# Editing a nanobody against a putative hydrogenase regulator

A glycine within a helix is the most distinctive residue of this site, because it leaves the backbone open where a side chain would normally stand. The site, made of that helix and nearby strands and loops, belongs to a putative iron-only hydrogenase system regulator from the Terrabacteria group.

Target sequence, possibly a single domain: MQSRVAVIGIIVEDPASVEALNELLHEFADIIIGRMGIPYHRRDISVISIAVDAPQDRTSALTGRIGALDGVSCRTAFSNLFFDAE

Starting nanobody sequence: EVQLLESGGGEVQPGGSLRLSCAASGFISSNDLLSWYRQAPGKQREWVSYILGGGSTDYAESVKGRFTISRDNAKNTLYLQMSSLRAEDTAVYYCAKTRKVLTDNEEEVGRAVWGQGTLVTVKP

The predicted pose of the binder on its target:
Amino acid sequence: MQSRVAVIGIIVEDPASVEALNELLHEFADIIIGRMGIPYHRRDISVISIAVDAPQDRTSALTGRIGALDGVSCRTAFSNLFFDAE
Amino acid sequence: EVQLLESGGGEVQPGGSLRLSCAASGFISSNDLLSWYRQAPGKQREWVSYILGGGSTDYAESVKGRFTISRDNAKNTLYLQMSSLRAEDTAVYYCAKTRKVLTDNEEEVGRAVWGQGTLVTVKP
Repeated sequence: MQSRVAVIGIIVEDPASVEALNELLHEFADIIIGRMGIPYHRRDISVISIAVDAPQDRTSALTGRIGALDGVSCRTAFSNLFFDAE
Repeated sequence: EVQLLESGGGEVQPGGSLRLSCAASGFISSNDLLSWYRQAPGKQREWVSYILGGGSTDYAESVKGRFTISRDNAKNTLYLQMSSLRAEDTAVYYCAKTRKVLTDNEEEVGRAVWGQGTLVTVKP
């Protein structure tokens, strides 16, 4: 399976899920190459963007587990480039 | 929306086995992520295992080698075969479905749908 770089856009609407999301991201830290977060207090949401480099199945496992968190949603954009998996 | 119903829980002695089922009331896409979670009394819900539509699986370290997840797409059913059960496996077990829409370059992930849970008790 080849590796792809992707950007995962995450919206956290329920602040009770922030700890669980952070724990999940730590579990997948080996594929995360960058992270940016913006607490948007005006609407009580957090916007998180992460960049990953992983086989598509591993990225899909992360995003699927993100979707299991209450009040958390995400969308992923994959690069067109493919690399040999490490 | 698709409803999920777990079954197969019950009381078992240490070292015993149980097979949990999660029946879906409707179509499950081959792109959807199917998962098992569990929640022991007084603890947070924890992830146990997932299976992707392509058959790729993974397991929490605490259950690796003892639990096997599988799916039957024709029956819209998710399974968890549990063996070598221990007291710490006592929990309410939940199945979950995370809808995914995939293209070559994009993935959109919907909110998970959860079942009601089935209780597994491993007696001391």

All structures and outcomes here are computed, and none has been checked by experiment. Numbering is sequential along each chain and follows no antibody scheme. Each step edits the template, meaning the best binder so far, and is compared with it.

## Step 1: T98D

Is T98D an upgrade or a downgrade for binding?

A predicted downgrade. In the binder's CDR3 loop, T98 rests against target G64 and G67 and hydrogen-bonds to the G64 backbone. The aspartate variant cannot be placed reliably, perhaps because a charge is poorly accommodated against bare helix.

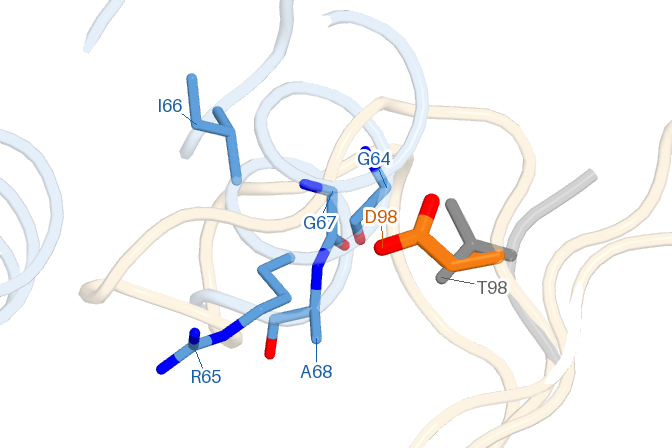
T98D laid onto the template's pose near target G64 and G67, with the old side chain gray, the new one orange and target residues blue. Each close-up shows one of several predicted models, with close polar atoms joined by dashes; the text goes by what most predictions agree on, which may be fewer bonds.

## Step 2: E107A

What does E107A do to affinity?

Predicted affinity decreases. E107, in CDR3, hydrogen-bonds to target S60 and T63 while its backbone pairs with target T76, linking helix and strand. Alanine's side chain cannot form such bonds, and no dependable binding mode emerges.

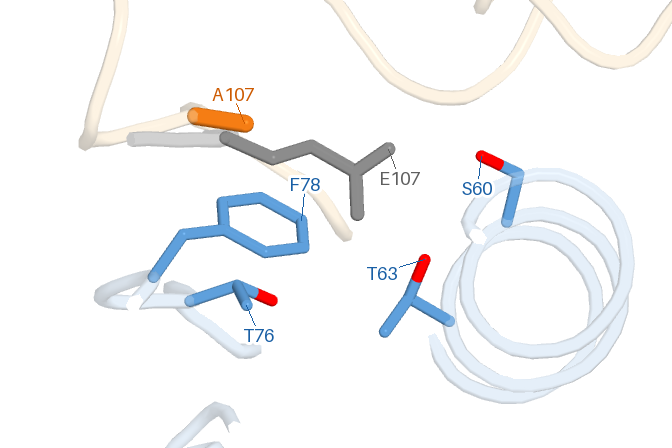
E107A beside target S60, T63, T76 and F78.

## Step 3: V109T

Is binding lower or higher after V109T?

Higher, as modelled, so this becomes the template. Threonine keeps the CDR3 valine's packing against target T63 and C74 and its backbone bond to C74. Similar in shape but carrying a hydroxyl, it adds a hydrogen bond to T63. That may explain the gain, although binder L33 and T98 lose contacts with target G64.

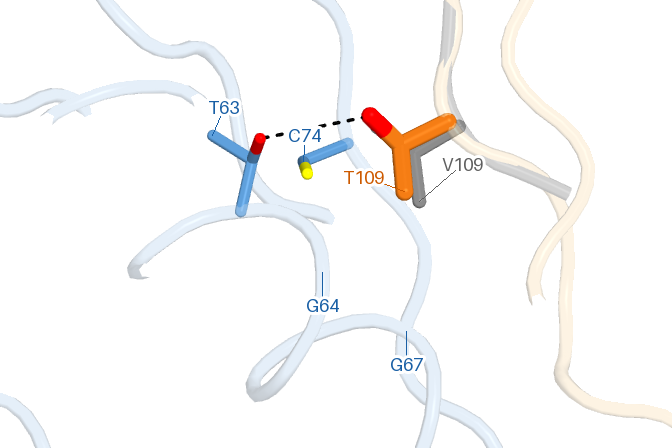
V109T among target T63, G64, G67 and C74.

## Step 4: E107I

Does E107I bring stronger binding than the template's?

No, predicted binding weakens greatly, and the binder's placement becomes uncertain. Isoleucine offers more bulk than alanine, but nothing for the hydroxyls of target S60 and T63, which glutamate engages.

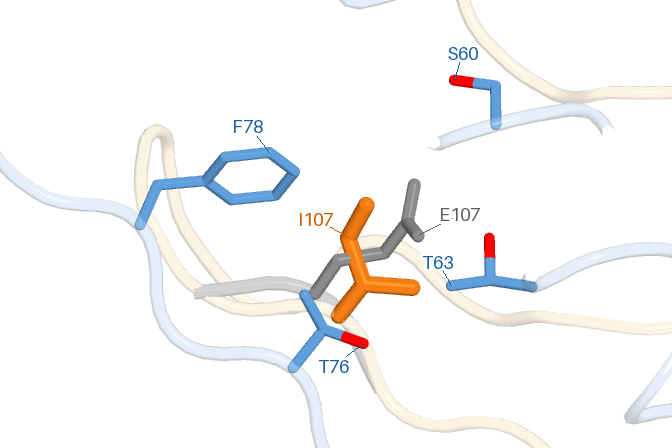
E107I with target S60, T63, T76 and F78.

## Step 5: R111N

Is R111N likely to hurt the interaction?

Yes, it is predicted to hurt badly. R111, in CDR3, forms a salt bridge with target E13. Asparagine is shorter and uncharged, which may be why the variant yields no trustworthy complex.

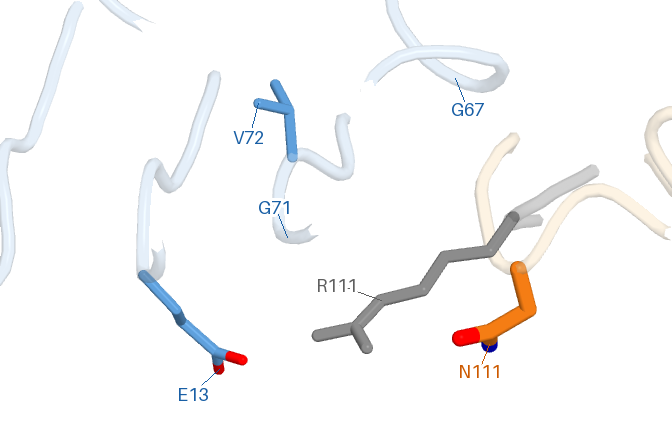
R111N near target E13, G67, G71 and V72.

## Step 6: E108V

Would binding suffer with E108V?

No, the edit is computed to be essentially neutral, and the template stays. E108, in CDR3, lies against target R75 and forms a salt bridge with it. Valine keeps only the packing, suggesting that this charge pair is dispensable.

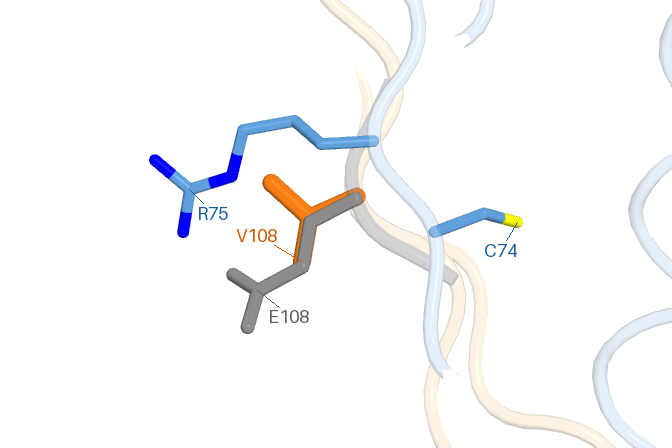
E108V beside target C74 and R75.

## Step 7: S56Y

Is the S56Y variant an upgrade or a downgrade?

A downgrade, by prediction. S56, in CDR2, only grazes target D57, whereas tyrosine presses against it. An aromatic ring may be a poor neighbour for that carboxylate, but the contacts do not establish the cause.

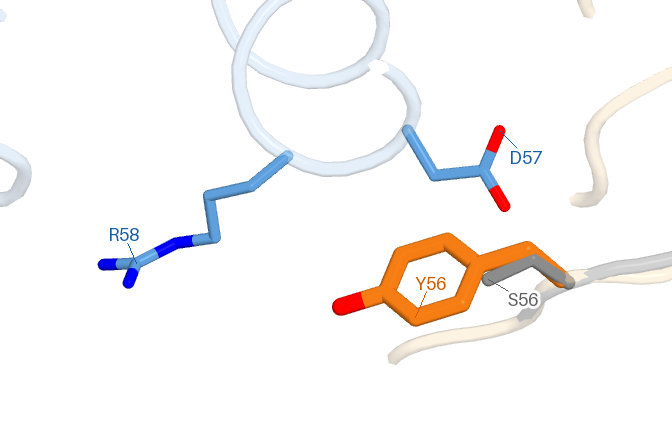
S56Y beside target D57 and R58.

## Step 8: E107L

How does E107L affect affinity?

Modelled affinity drops sharply, with no convincing arrangement of the two proteins. Leucine fares like isoleucine despite its different branching, which points to the loss of glutamate's hydrogen bonds with target S60 and T63.

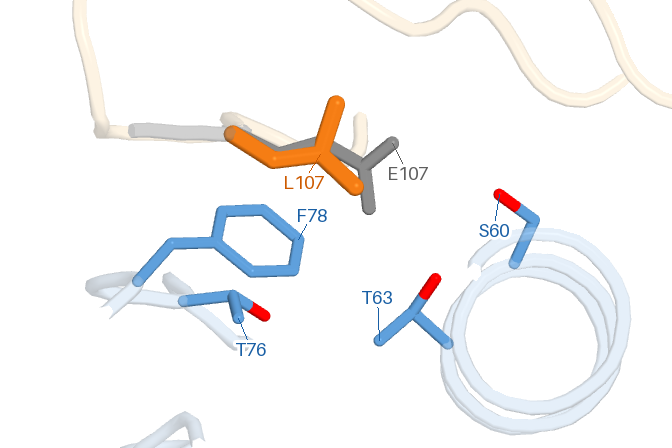
E107L near target S60, T63, T76 and F78.

## Step 9: T109L

Does T109L leave binding lower or higher?

Much lower, in the prediction. Binder T109 fits against target T63 and C74 and hydrogen-bonds to both, while the leucine variant has no reliable placement. Valine is accommodated without a hydroxyl, so leucine's size or shape is the likelier problem.

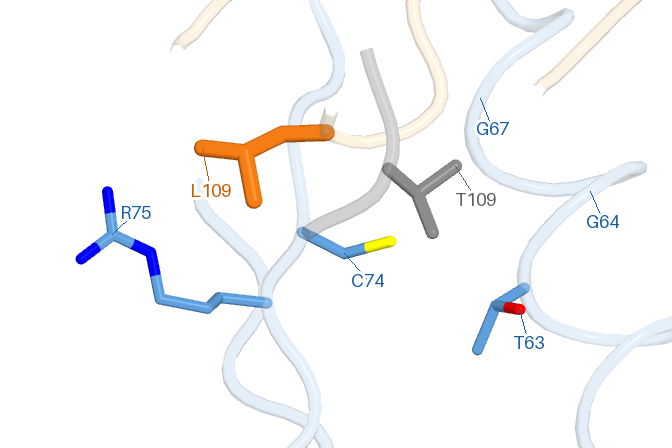
T109L among target T63, G64, G67 and C74.

## Step 10: Y50L

Does Y50L strengthen binding?

Yes, predicted binding is far stronger, and the edit joins the template. The CDR2 tyrosine contacts target A61, whereas leucine meets both A61 and R65. Binder S56 also gains packing and a hydrogen bond with target D57. A smaller aliphatic side chain plausibly lets CDR2 settle better against the helix.

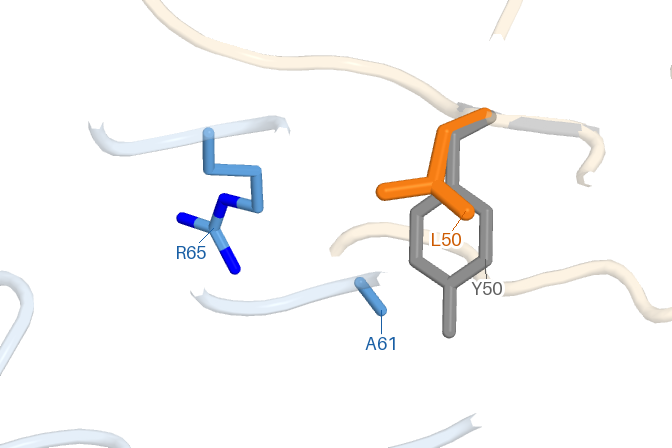
Y50L beside target A61 and R65.

## Step 11: A112L

Should A112L be expected to hurt the interaction?

Yes, a large loss is expected. A112, in CDR3, touches target A68 and shares a backbone hydrogen bond with target G67. So close an approach probably leaves little room for leucine, though the variant's structure is too uncertain to show this.

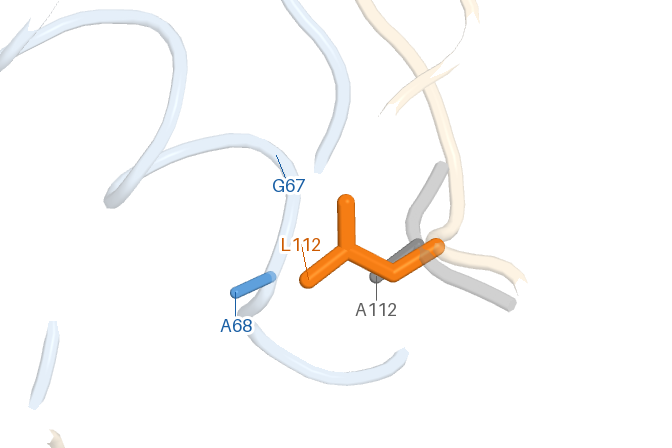
A112L next to target G67 and A68.

## Step 12: K100L

Does K100L cost any binding?

No, it is predicted to help, and it is carried forward. The CDR3 lysine hydrogen-bonds to target T63 and the S60 backbone, while leucine simply rests against S60. Binder T109 also loses its T63 contacts and its backbone bond to target C74. Sparing a charge from partial burial might compensate, but the contacts alone do not explain the gain.

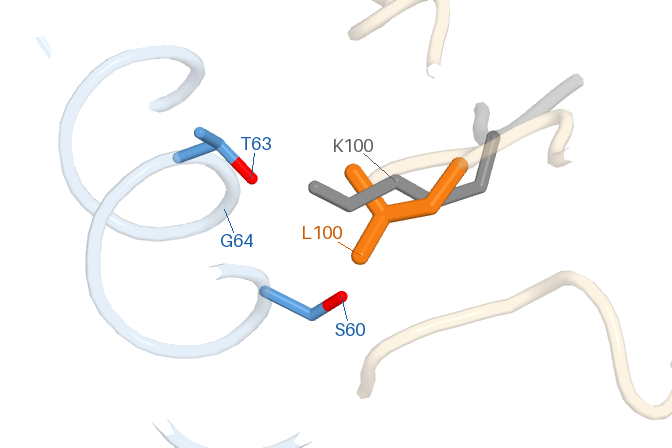
K100L with target S60, T63 and G64.

## Step 13: L50F

For binding, is L50F an upgrade or a downgrade?

A large predicted downgrade. Phenylalanine keeps leucine's contact with target A61 but loses R65, resembling the original tyrosine. Both aromatics trail leucine, so the ring seems to be the obstacle, with or without a hydroxyl.

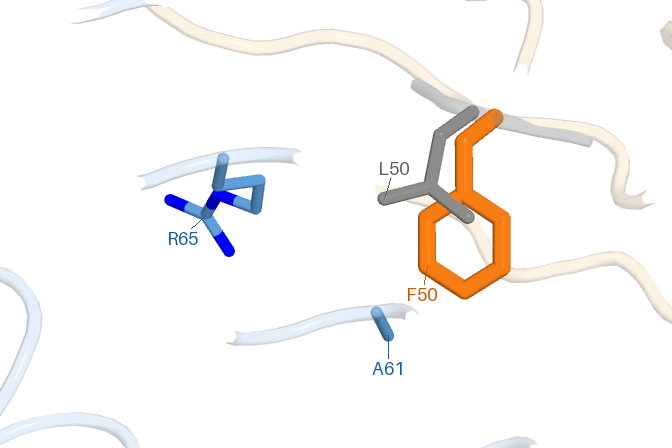
L50F near target A61 and R65.

## Step 14: E107R

What is the effect of E107R on affinity?

Computed affinity falls steeply. Arginine retains glutamate's hydrogen bond to target S60, backbone pairing with T76 and contact with F78. It loses the bond to target T63 and the packing against S60, suggesting that a longer, positive side chain cannot replace the carboxylate.

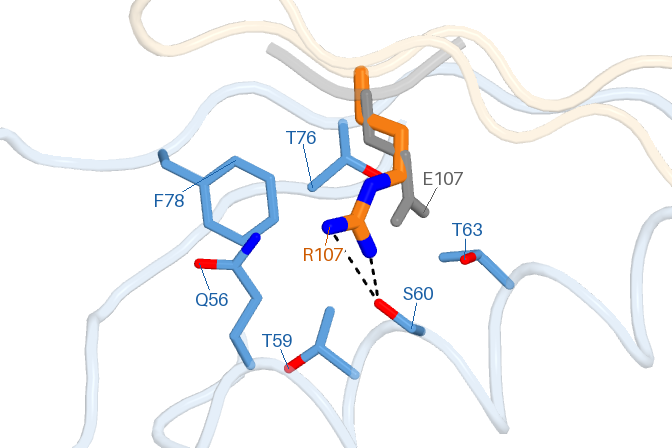
E107R among target residues including S60, T63, T76 and F78.

## Step 15: L102Y

After L102Y, is binding lower or higher?

Higher, by prediction, and the template takes the edit. The CDR3 leucine only brushes target Q56 and F78. Tyrosine lies against both and hydrogen-bonds to target R4, while binder L100 gains contact with target G64. The longer reach and polar tip appear to suit this spot.

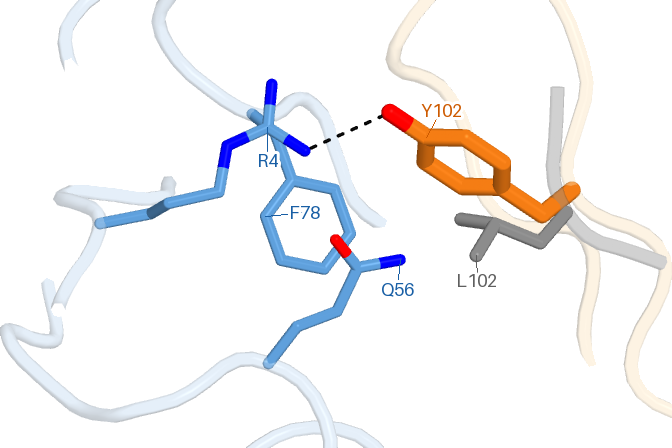
L102Y with target R4, Q56 and F78.

## Step 16: T98Y

Does T98Y make binding stronger than in the template?

No, modelled binding is far weaker. Threonine now just skims target G64 and G67. Tyrosine contacts both, plus A68, and binder R45 gains a salt bridge with target D70. However, binder L52, L100 and T109 lose packing with target S60, G64 and C74 respectively, as though the ring wedges the surfaces apart.

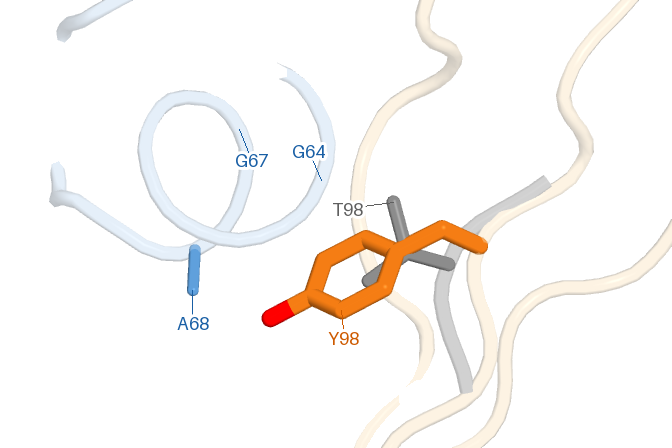
T98Y beside target G64, G67 and A68.

## Step 17: E107S

Is E107S likely to harm the interaction?

Yes, the predicted harm is large. Serine preserves the backbone pairing with target T76 but loses S60 and T63, presumably being too short. Binder Y102 switches its hydrogen bond from target R4 to S60, and binder L100 leaves target G64. A restored backbone bond between binder T109 and target C74 does not make up the loss.

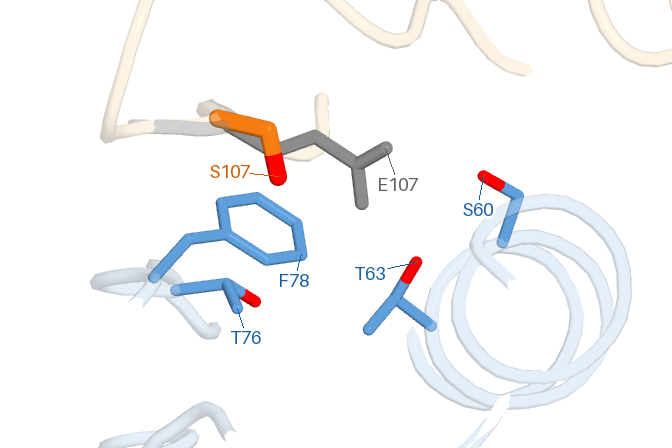
E107S beside target S60, T63, T76 and F78.

## Step 18: S56T

Would S56T hurt binding?

No, it is essentially neutral in the prediction, so serine stays. Threonine repeats serine's packing and hydrogen bond with target D57, and its extra methyl group brings no evident benefit.

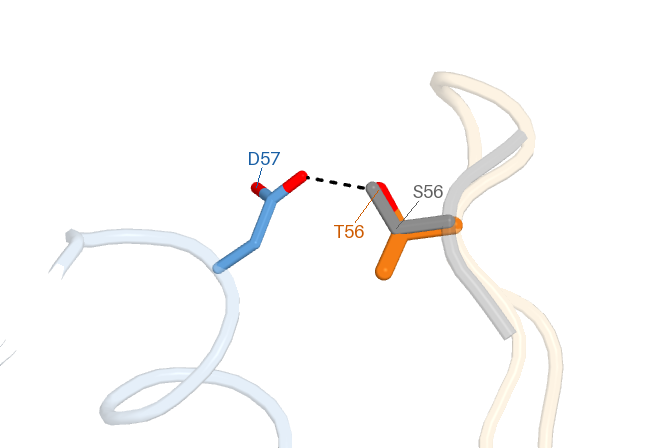
S56T next to target D57.

## Step 19: S56K

Is S56K an upgrade or a downgrade?

Neither; it is predicted to be a sideways move and is not kept. Lysine still lies against target D57, but loses serine's hydrogen bond and forms no salt bridge. That hydrogen bond therefore seems inessential.

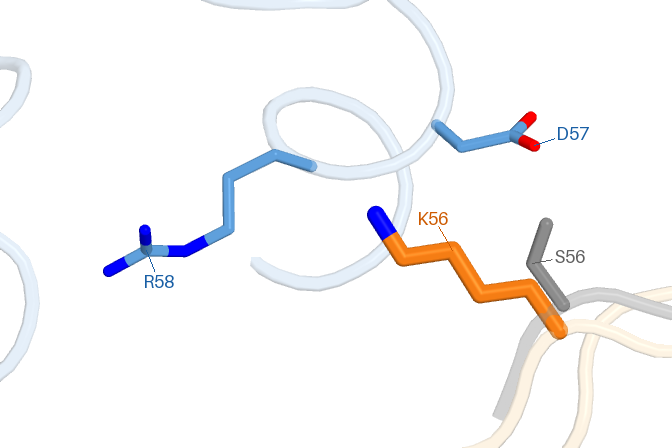
S56K near target D57 and R58.

## The resulting design

The best design is V109T/Y50L/K100L/L102Y. It has a confidently modelled interface and is predicted to bind far better than the starting nanobody.

Final sequence: EVQLLESGGGEVQPGGSLRLSCAASGFISSNDLLSWYRQAPGKQREWVSLILGGGSTDYAESVKGRFTISRDNAKNTLYLQMSSLRAEDTAVYYCAKTRLVYTDNEEETGRAVWGQGTLVTVKP

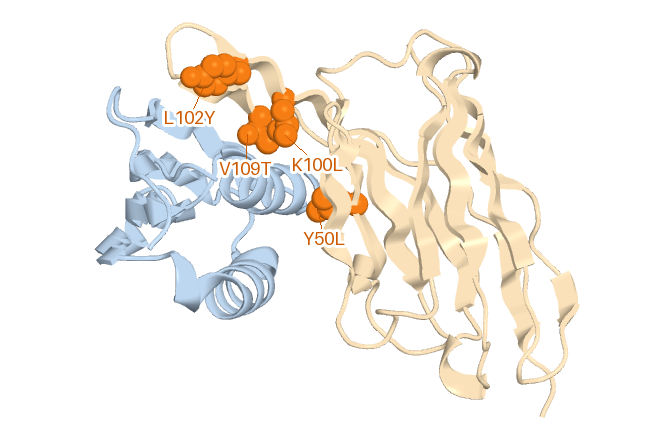
The whole final complex, with the target pale blue, the binder pale orange and the V109T/Y50L/K100L/L102Y side chains as orange spheres.

## What does this target want from a binder?

The predictions favor a CDR3 that spans helix and strand, anchored by glutamate at binder position 107. Its carboxylate engages target S60 and T63, and every replacement tried, whether small, hydrophobic or positive, does worse. Binder N105 extends the strand pairing to target F78, while framework Y37, W47 and W114 cover target R65 and A68, though none of these is tested by an edit.

Along the helix, the predictions favor modest side chains on the binder: leucine at 50 and 100, threonine at 98 and 109, and alanine at 112. They also favor tyrosine at 102, reaching target R4, Q56 and F78, and arginine over asparagine at 111. Binder position 108 tolerates valine, and 56 tolerates threonine or lysine, although tyrosine there does worse on an earlier template.

The edits to avoid, by these predictions, include aromatics at 50, aspartate or tyrosine at 98, and leucine at 109 or 112. Against this glycine-bearing helix, a close fit appears to matter more than added bulk.